# Side-chain swaps in an antibody against a MerR family regulator

Our target was a MerR family transcriptional regulator from Actinomycetota, possibly just one domain of it. The site was mostly helical, with one short loop, and it mixed hydrophobic patches with polar and charged side chains.

The target sequence: MSSRRLGGTLEHQPQHLARPSSDQAVYGISVAAELLNVAPQTLRVYEARGLVEPSRTSGGTRRYSDDDLDRVRRIGELLAAGLNLAGVKLVLEMELETRRLRAELEEAHARLERERSSSTRSS

The starting antibody Fv, with its heavy-chain and light-chain variable domains: VH: QVQLVQSGAEVKKPGASVKVSCKASGYTFTYYAMNWMRQAPGQGLEWMGWIITSTGIATYADKFQGRVTFTLDTSISTAYMELSRLRSDDTAVYYCARSSPAAIQSPFDKWGQGTLVTVSS VL: DVVMTQSPLSLPVTLGQPASISCRSSQSLLALDGNYALHWYLQKPGQSPQLLIYLASNRAWGVPDRFSGSGSGTDFTLKISRVEAEDVGVYYCMQNIQPPITFGQGTKLEIK

Folding the sequences together gives this model.
């Protein structure tokens, strides 16, 4: 039986946590709550309010990714800053869009660099 | 085992600055916010603010705004609190404590051992 | 700011007898998820505070079951069913419903 508290036993998933991609859904609600040091009900309320959308197995069991855990931490930070639920949702959406735009910009820069390299080789 | 180990006691003159360190071990440093409190001799606890370790964004209690700065060195899992323009009434034990940022209402479940800062002329 | 008021501030108790500490907040501590943002800490002589009770009624890991917390809204109570010598120290309630995070004044429990 695993400990309810992170750090109370051998981190039974430290190598597992280091291996999966950040968007891969691997944690059940009890493990996610333990990793986040919150009650499982907190996670259910955030989902019911549309703030986090964990994946589900074919049997309907919730699965959280590392990205989902980060999102839950961020929800708590924004609520602590005094935002209401609408404000939290808006900020999270804006943060996601900013990350997407930055990734697109980096891709566009890389493509332009490849094109410049191809052009300068032609003489 | 989760530990927060703070730097040693300091004696300062009025007008100086002090920087207290809080080194975390036994957990993933960026998964918890770090809170700072102080306790004057014979007095109660006073919250100074917190810093989100994953982003470096700090929130300061109004009383300390402009005099306190929280910083991090995530490569060594260490949080810092610097208090400037010290006065004699800043004499206190300073504590760090972690909290999960995932819910506003998360408790401070681990505390450092405290750092006595004495400010005297 | 949310004001936290503890009573009594001094609590002499005979070993083996019960103790009760009240904490009252200037506004509701009910959070969005239905928990109360109220926590209890014990600071034993010469030590840093340690968590006893979180979210009004949950015992922290390793805390003996003679400690219990209750309450709702603005009115909260910490009870010790049978005081032992190791329970000596100052008890603080803390709210974190909103910043600034605030503590009660403390209740000094002593064995008489």
């Amino acid at each position: 039986m695993s400990s309810r508290r992170l750090g109370g036993t051998l981190e039974h998933q430290p190598q597992h946590l280091a291996r999966p991609s950040s968007d891969q859904a691997v944690y059940g609600i009890s493990v996610a709550a333990e990793l986040l040091n919150v009650a499982p009900q907190t996670l259910r309320v955030y989902e019911a309010r549309g703030l986090v959308e964990p994946s589900r197995t074919s049997g309907g069991t919730r699965r959280y990714s590392d990205d989902d855990l980060d999102r839950v931490r961020r929800i708590g930070e924004l609520l602590a800053a005094g935002l209401n639920l609408a404000g939290v949702k808006l900020v999270l959406e804006m943060e996601l869009e900013t990350r997407r735009l930055r990734a697109e910009l980096e891709e566009a820069h890389a493509r332009l660099e490849r094109e410049r390299s191809s052009s300068t080789r032609s003489s | 085992q989760v530990q927060l180990v703070q730097s040693g006691a300091e004696v300062k003159k009025p007008g100086a600055s002090v920087k207290v360190s809080c080194k975390a071990s036994g957990y993933t440093f960026t998964y918890y916010a770090m809170n700072w409190m102080r306790q004057a001799p014979g007095q109660g606890l006073e919250w100074m603010g917190w810093i989100i370790t994953s982003t470096g964004i700090a929130t300061y209690a109004d009383k300390f705004q402009g005099r306190v700065t929280f910083t991090l060195d995530t490569s060594i899992s260490t949080a810092y609190m610097e208090l400037s323009r010290l006065r004699s009434d800043d004499t206190a034990v300073y504590y760090c404590a972690r909290s999960s940022p995932a819910a506003i209402q998360s408790p401070f479940d681990k505390w450092g051992q405290g750092t006595l800062v004495t400010v005297s002329s | 700011d949310v004001v936290m008021t503890q009573s009594p501030l001094s609590l002499p108790v005979t070993l083996g007898q019960p103790a009760s500490i009240s904490c009252r907040s200037s506004q509701s501590l009910l959070a969005l998820d239905g928990n109360y943002a109220l926590h209890w800490y014990l600071q034993k002589p010469g030590q840093s505070p340690q968590l006893l009770i979180y979210l009004a009624s949950n015992r922290a890991w390793g805390v003996p079951d003679r400690f219990s917390g209750s309450g709702s809204g603005t009115d909260f109570t910490l009870k010790i069913s049978r005081v032992e010598a190791e329970d000596v120290g100052v008890y603080y309630c803390m709210q974190n419903i909103q910043p600034p995070i605030t503590f009660g004044q403390g209740t000094k429990l002593e064995i008489k």

Every structure and binding outcome here came from computing interfaces and evaluating them, and nothing was measured. Residues are numbered sequentially along each chain, without an antibody numbering scheme.

In the starting model, the heavy-chain CDR-H3 loop reached from target Leu36 and Asn37 across to the helix carrying Glu77 and Ala80. CDR-H1 and CDR-H2 also met that helix, while light-chain CDR-L1 touched target Thr42, Val45 and Leu85. Each candidate was compared with the best design so far, which I'll call the parent.

## Heavy-chain Pro101Trp

The predicted verdict on Pro101Trp was reduced binding. In the parent, this CDR-H3 proline rested against target Glu77, and their backbones shared a hydrogen bond. With tryptophan, the antibody could not be placed reliably on the target. A large double ring may simply have been too much where the two backbones came so close.

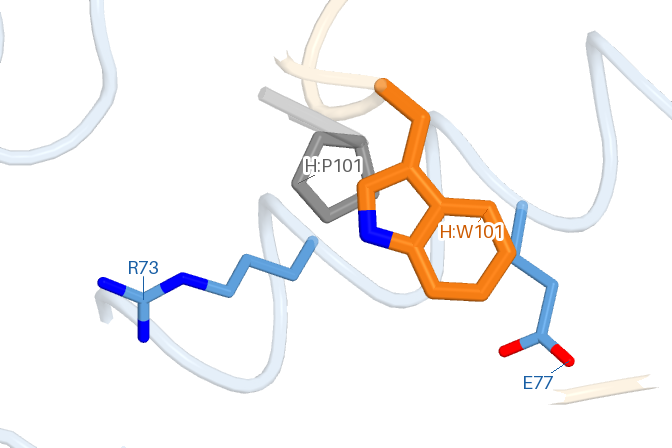
Heavy-chain Pro101Trp, with the old side chain in gray, the new one in orange, and target Arg73 and Glu77 in blue. In every panel, a dashed line is a polar contact in that particular model; the discussion ignores those that don't recur across predictions.

## Light-chain Ala37Leu

What Ala37Leu did, basically, was reduce predicted binding. This CDR-L1 alanine had no consistent contact with the target, and the leucine version gave no trustworthy complex, so the contacts don't explain the loss. Perhaps the extra bulk disturbed the antibody's own loops.

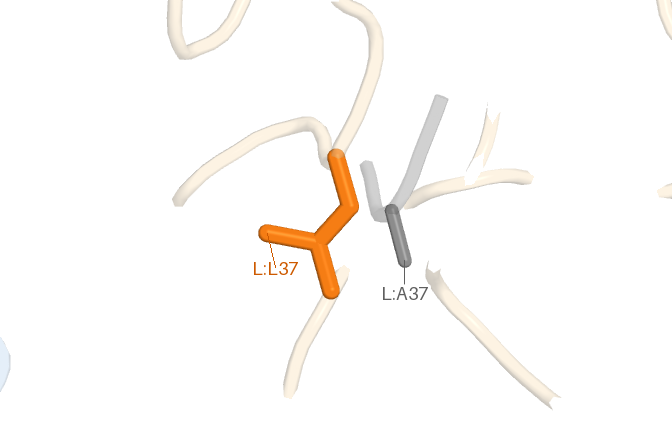
Light-chain Ala37Leu, with no target residue near enough to be drawn.

## Heavy-chain Ser100Ala

The Ser100Ala candidate's computed affinity sank below the parent's. The serine, in CDR-H3, had hydrogen-bonded to the backbone of target Leu36 and leaned on Asn37. With alanine, the binding arrangement became uncertain. Since alanine is just serine without its hydroxyl, the natural inference is that this one polar group helped anchor the loop.

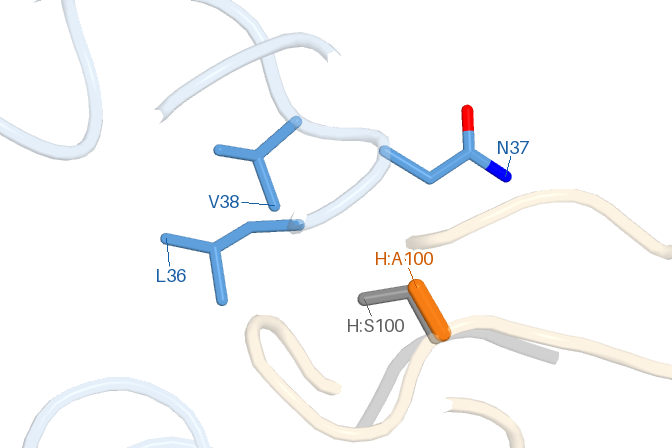
Heavy-chain Ser100Ala beside target Leu36, Asn37 and Val38.

## Heavy-chain Ala102Gly

Given Ala102Gly, the antibody was expected to bind the target worse. This CDR-H3 alanine had nestled against target Leu36 and Val72, while its backbone hydrogen-bonded to target Tyr46. The glycine candidate found no convincing fit. Glycine removes a methyl group and loosens the backbone, and either could have mattered.

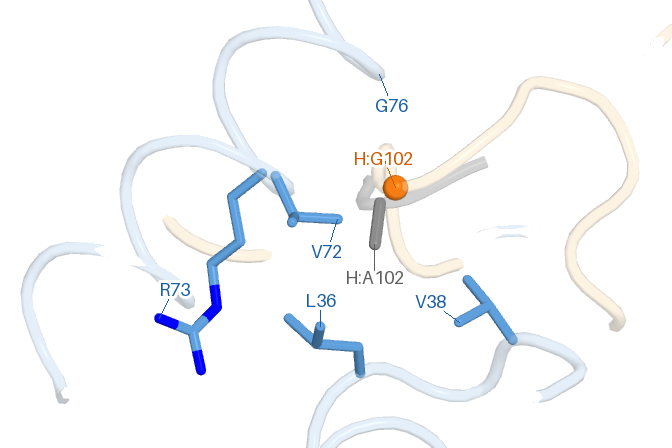
Heavy-chain Ala102Gly among target Leu36, Val38, Val72, Arg73 and Gly76.

## Light-chain Asp33Lys

Here Asp33Lys lowered modelled binding. The CDR-L1 aspartate had formed a hydrogen bond with target Thr42 and lain against both Thr42 and Val45. No dependable contacts could be assigned to the lysine. It is longer, oppositely charged and unable to accept a hydrogen bond at its charged tip, so it was plausibly a poor substitute, especially with target Arg49 nearby.

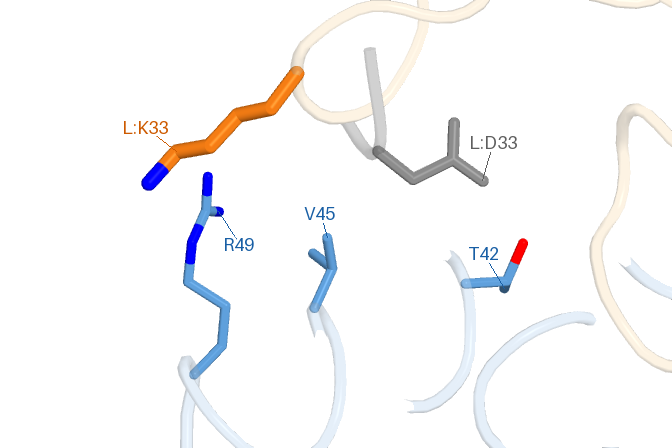
Heavy- and light-chain pose of the parent with the light-chain Asp33Lys candidate overlaid, near target Thr42, Val45 and Arg49.

## Heavy-chain Lys110Glu

Predicted binding after Lys110Glu remained comparable. Neither lysine nor glutamate held a steady contact with the target from this CDR-H3 position, which probably explains why even a charge reversal was tolerated. The swap was not carried forward.

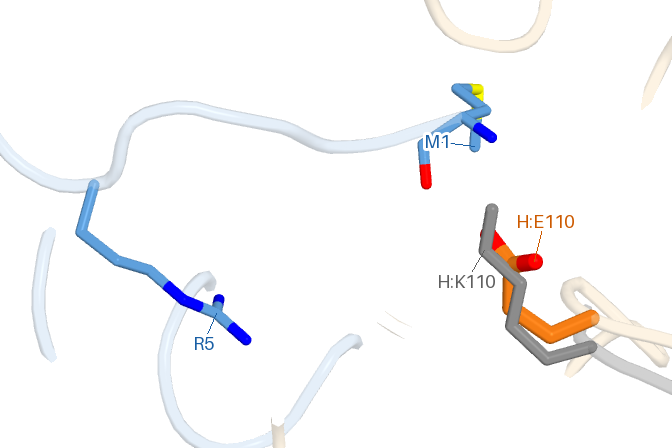
Heavy-chain Lys110Glu, shown with target Met1 and Arg5.

## Heavy-chain Ala102Tyr

The computed verdict on Ala102Tyr was weaker binding. Where alanine had fitted against target Leu36 and Val72, tyrosine left the complex without a well-defined arrangement. Recall that glycine had also lost here. Together, the two results suggested a small space, with room for a methyl group but not for an aromatic ring.

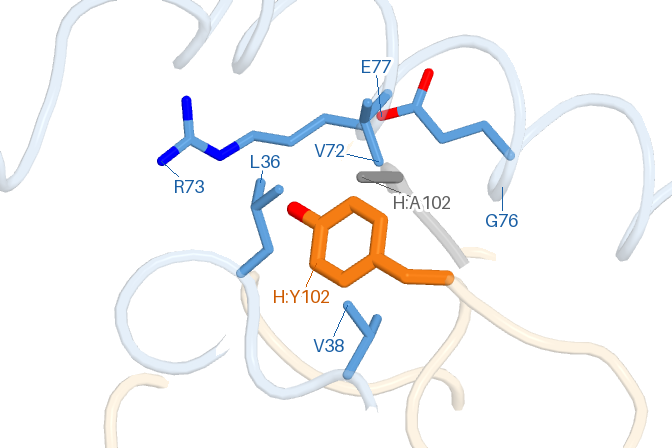
Heavy-chain Ala102Tyr among target Leu36, Val38, Val72, Arg73, Gly76 and Glu77.

## Heavy-chain Ile104Trp

What Ile104Trp did was weaken predicted binding. The CDR-H3 isoleucine had covered target Leu79 and Ala80, a hydrophobic patch on the helix. Tryptophan is hydrophobic too, yet this candidate could not be positioned with any certainty. I read that as a sign that size and shape mattered on this patch.

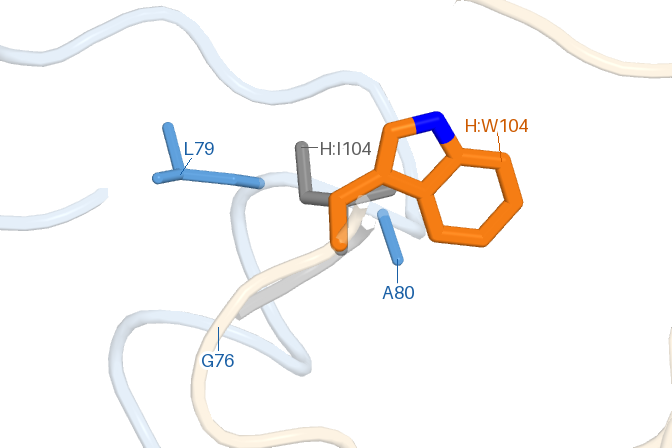
Heavy-chain Ile104Trp next to target Gly76, Leu79 and Ala80.

## Heavy-chain Tyr32Lys

The Tyr32Lys candidate's expected affinity fell below the parent's. The CDR-H1 tyrosine had lain against target Asn37, and with lysine no reliable complex emerged. A thin, flexible, charged chain presumably could not replace the broad surface of the ring. So the parent was still the starting design.

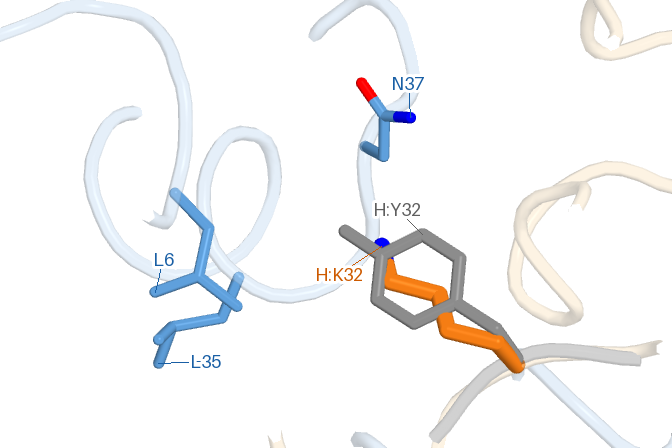
Heavy-chain Tyr32Lys laid onto the parent's pose, with target Leu6, Leu35 and Asn37.

## Heavy-chain Tyr31His

Given Tyr31His, the antibody was predicted to bind the target better. Tyrosine at this CDR-H1 position had rested against target Arg73. Histidine kept that contact and added a hydrogen bond to the same arginine. A neutral histidine has a ring nitrogen that can accept such a bond, so the smaller ring may have offered both packing and a well-placed polar partner. This candidate became the parent.

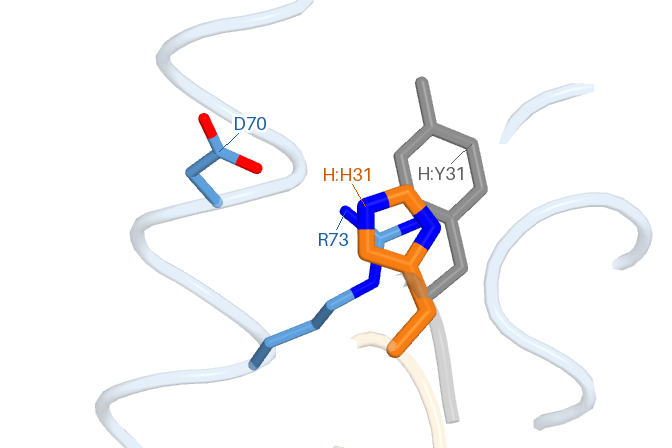
Heavy-chain Tyr31His beside target Asp70 and Arg73.

## Heavy-chain His31Glu

Here His31Glu lowered predicted binding sharply. Histidine had both touched and hydrogen-bonded to target Arg73, whereas the glutamate candidate had no credible placement. You might have expected a salt bridge with the arginine. But target Asp70 was also close and could have repelled it, and glutamate lacks the ring that tyrosine and histidine both supplied. The parent kept its histidine.

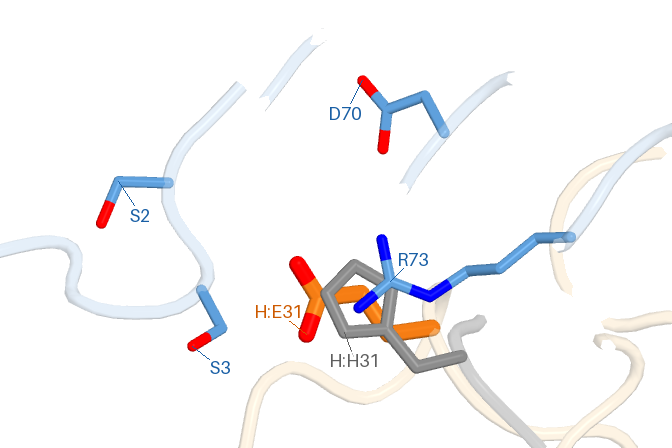
Heavy-chain His31Glu with target Ser2, Ser3, Asp70 and Arg73.

## Light-chain Asp33Ser

Modelled binding after Asp33Ser deteriorated. Aspartate had hydrogen-bonded to target Thr42 and touched Val45, while serine left the interface unresolved. Because a small neutral residue lost here as lysine had, the earlier loss was probably about more than bulk or positive charge. The aspartate's own reach or negative charge seemed to count.

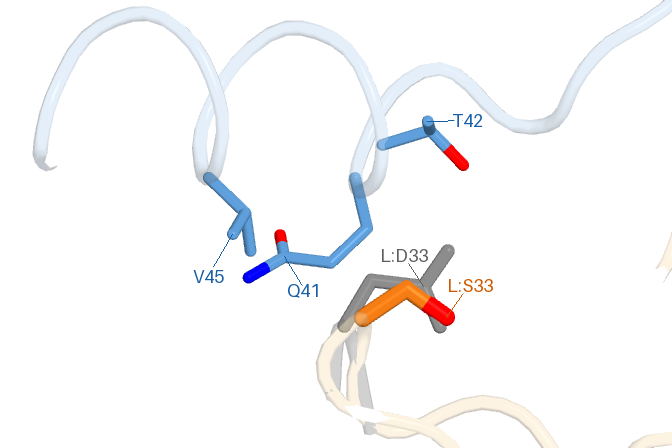
Light-chain Asp33Ser laid onto the parent's pose, near target Gln41, Thr42 and Val45.

## Heavy-chain Pro101Val

The predicted verdict on Pro101Val was greatly improved binding. In the current parent, proline sat against target Arg73 and Glu77, and valine touched the same pair. The differences appeared elsewhere. Heavy-chain Tyr32 gained a hydrogen bond to target Asn37, heavy-chain Ala103 came against target Val38, and heavy-chain Ala102 lost its contact with target Val72.

One reading is that removing proline's ring constraint let CDR-H3 settle differently. Tryptophan had removed that constraint too and fared worse, so valine's compact, branched shape was probably important as well. This candidate, still carrying heavy-chain His31, became the parent.

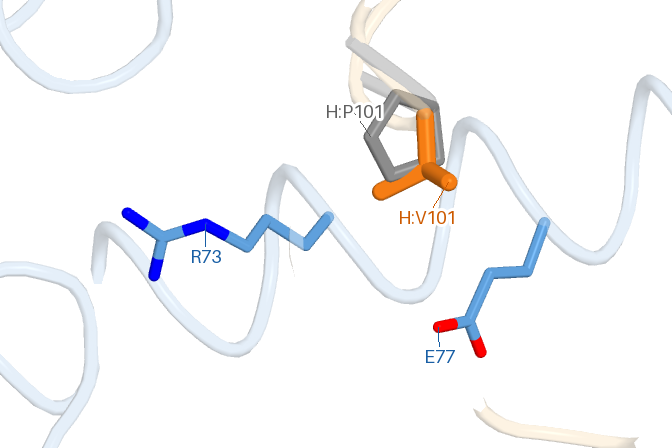
Heavy-chain Pro101Val beside target Arg73 and Glu77.

## Heavy-chain Ala33Leu

What Ala33Leu did, basically, was boost computed binding. The CDR-H1 alanine had made no lasting contact with the target, but leucine reached target Ala80. Around it, heavy-chain Trp50 gained a hydrogen bond to the Ala80 backbone and heavy-chain Ile52 met target Ala81, although heavy-chain Tyr32 lost its packing against target Asn37. The longer hydrophobic side chain likely filled a gap beside the helix, and the swap was kept.

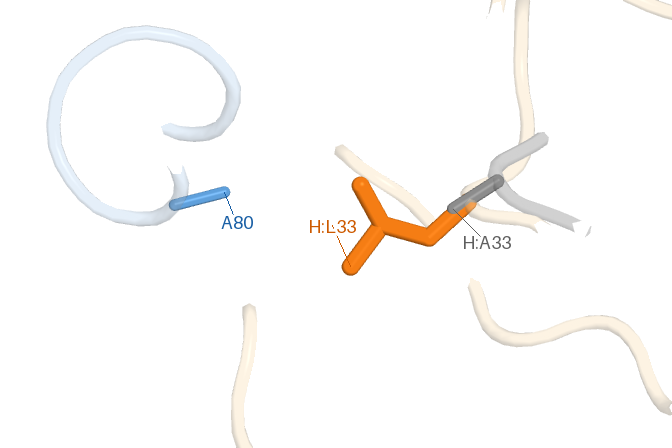
Heavy-chain Ala33Leu next to target Ala80.

## Heavy-chain Tyr31His+Ala33Leu+Pro101Val

The best design overall carried heavy-chain Tyr31His+Ala33Leu+Pro101Val. It was predicted to bind far better than the start, and its interface was modelled with confidence.

Its sequence: VH: QVQLVQSGAEVKKPGASVKVSCKASGYTFTHYLMNWMRQAPGQGLEWMGWIITSTGIATYADKFQGRVTFTLDTSISTAYMELSRLRSDDTAVYYCARSSVAAIQSPFDKWGQGTLVTVSS VL: DVVMTQSPLSLPVTLGQPASISCRSSQSLLALDGNYALHWYLQKPGQSPQLLIYLASNRAWGVPDRFSGSGSGTDFTLKISRVEAEDVGVYYCMQNIQPPITFGQGTKLEIK

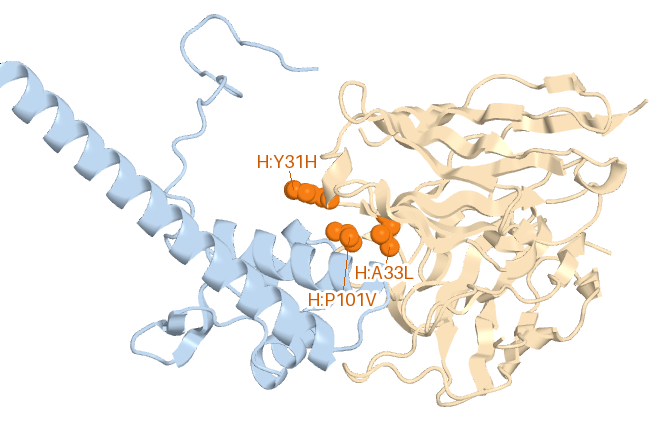
The whole complex, with the target in pale blue, the antibody in pale orange, and the side chains of heavy-chain Tyr31His+Ala33Leu+Pro101Val as orange spheres.

So what did this target want from a binder? Along the target helix from Arg73 to Ala81, the predictions favored aliphatic side chains of closely matched size: heavy-chain Val101 against Arg73 and Glu77, Ala102 between Leu36 and Arg73, Ile104 over Leu79 and Ala80, and Leu33 on Ala80. Heavy-chain Trp50, Ile52 and Ser54 also engaged that helix, though they were never varied. Facing target Arg73, histidine was the best of the residues tried at heavy-chain position 31, although in the final model it kept only its packing contact.

Around that core, the predictions favored keeping the polar partners. Heavy-chain Ser100 hydrogen-bonded to the backbone of target Leu36, and heavy-chain Tyr32 and the untested Asp109 did the same with target Asn37. Light-chain Asp33 held target Thr42, while its neighbor Leu32, also untested, covered target Leu85.

They disfavored large aromatics at heavy-chain positions 101, 102 and 104, glycine at 102, alanine at 100, glutamate at 31 and lysine at 32. They also argued against replacing light-chain Asp33 with lysine or serine, or enlarging light-chain Ala37 to leucine. The same alanine-to-leucine swap helped predicted binding at heavy-chain position 33, so the lesson I would take is to add bulk only where there is both room for it and a target surface within reach.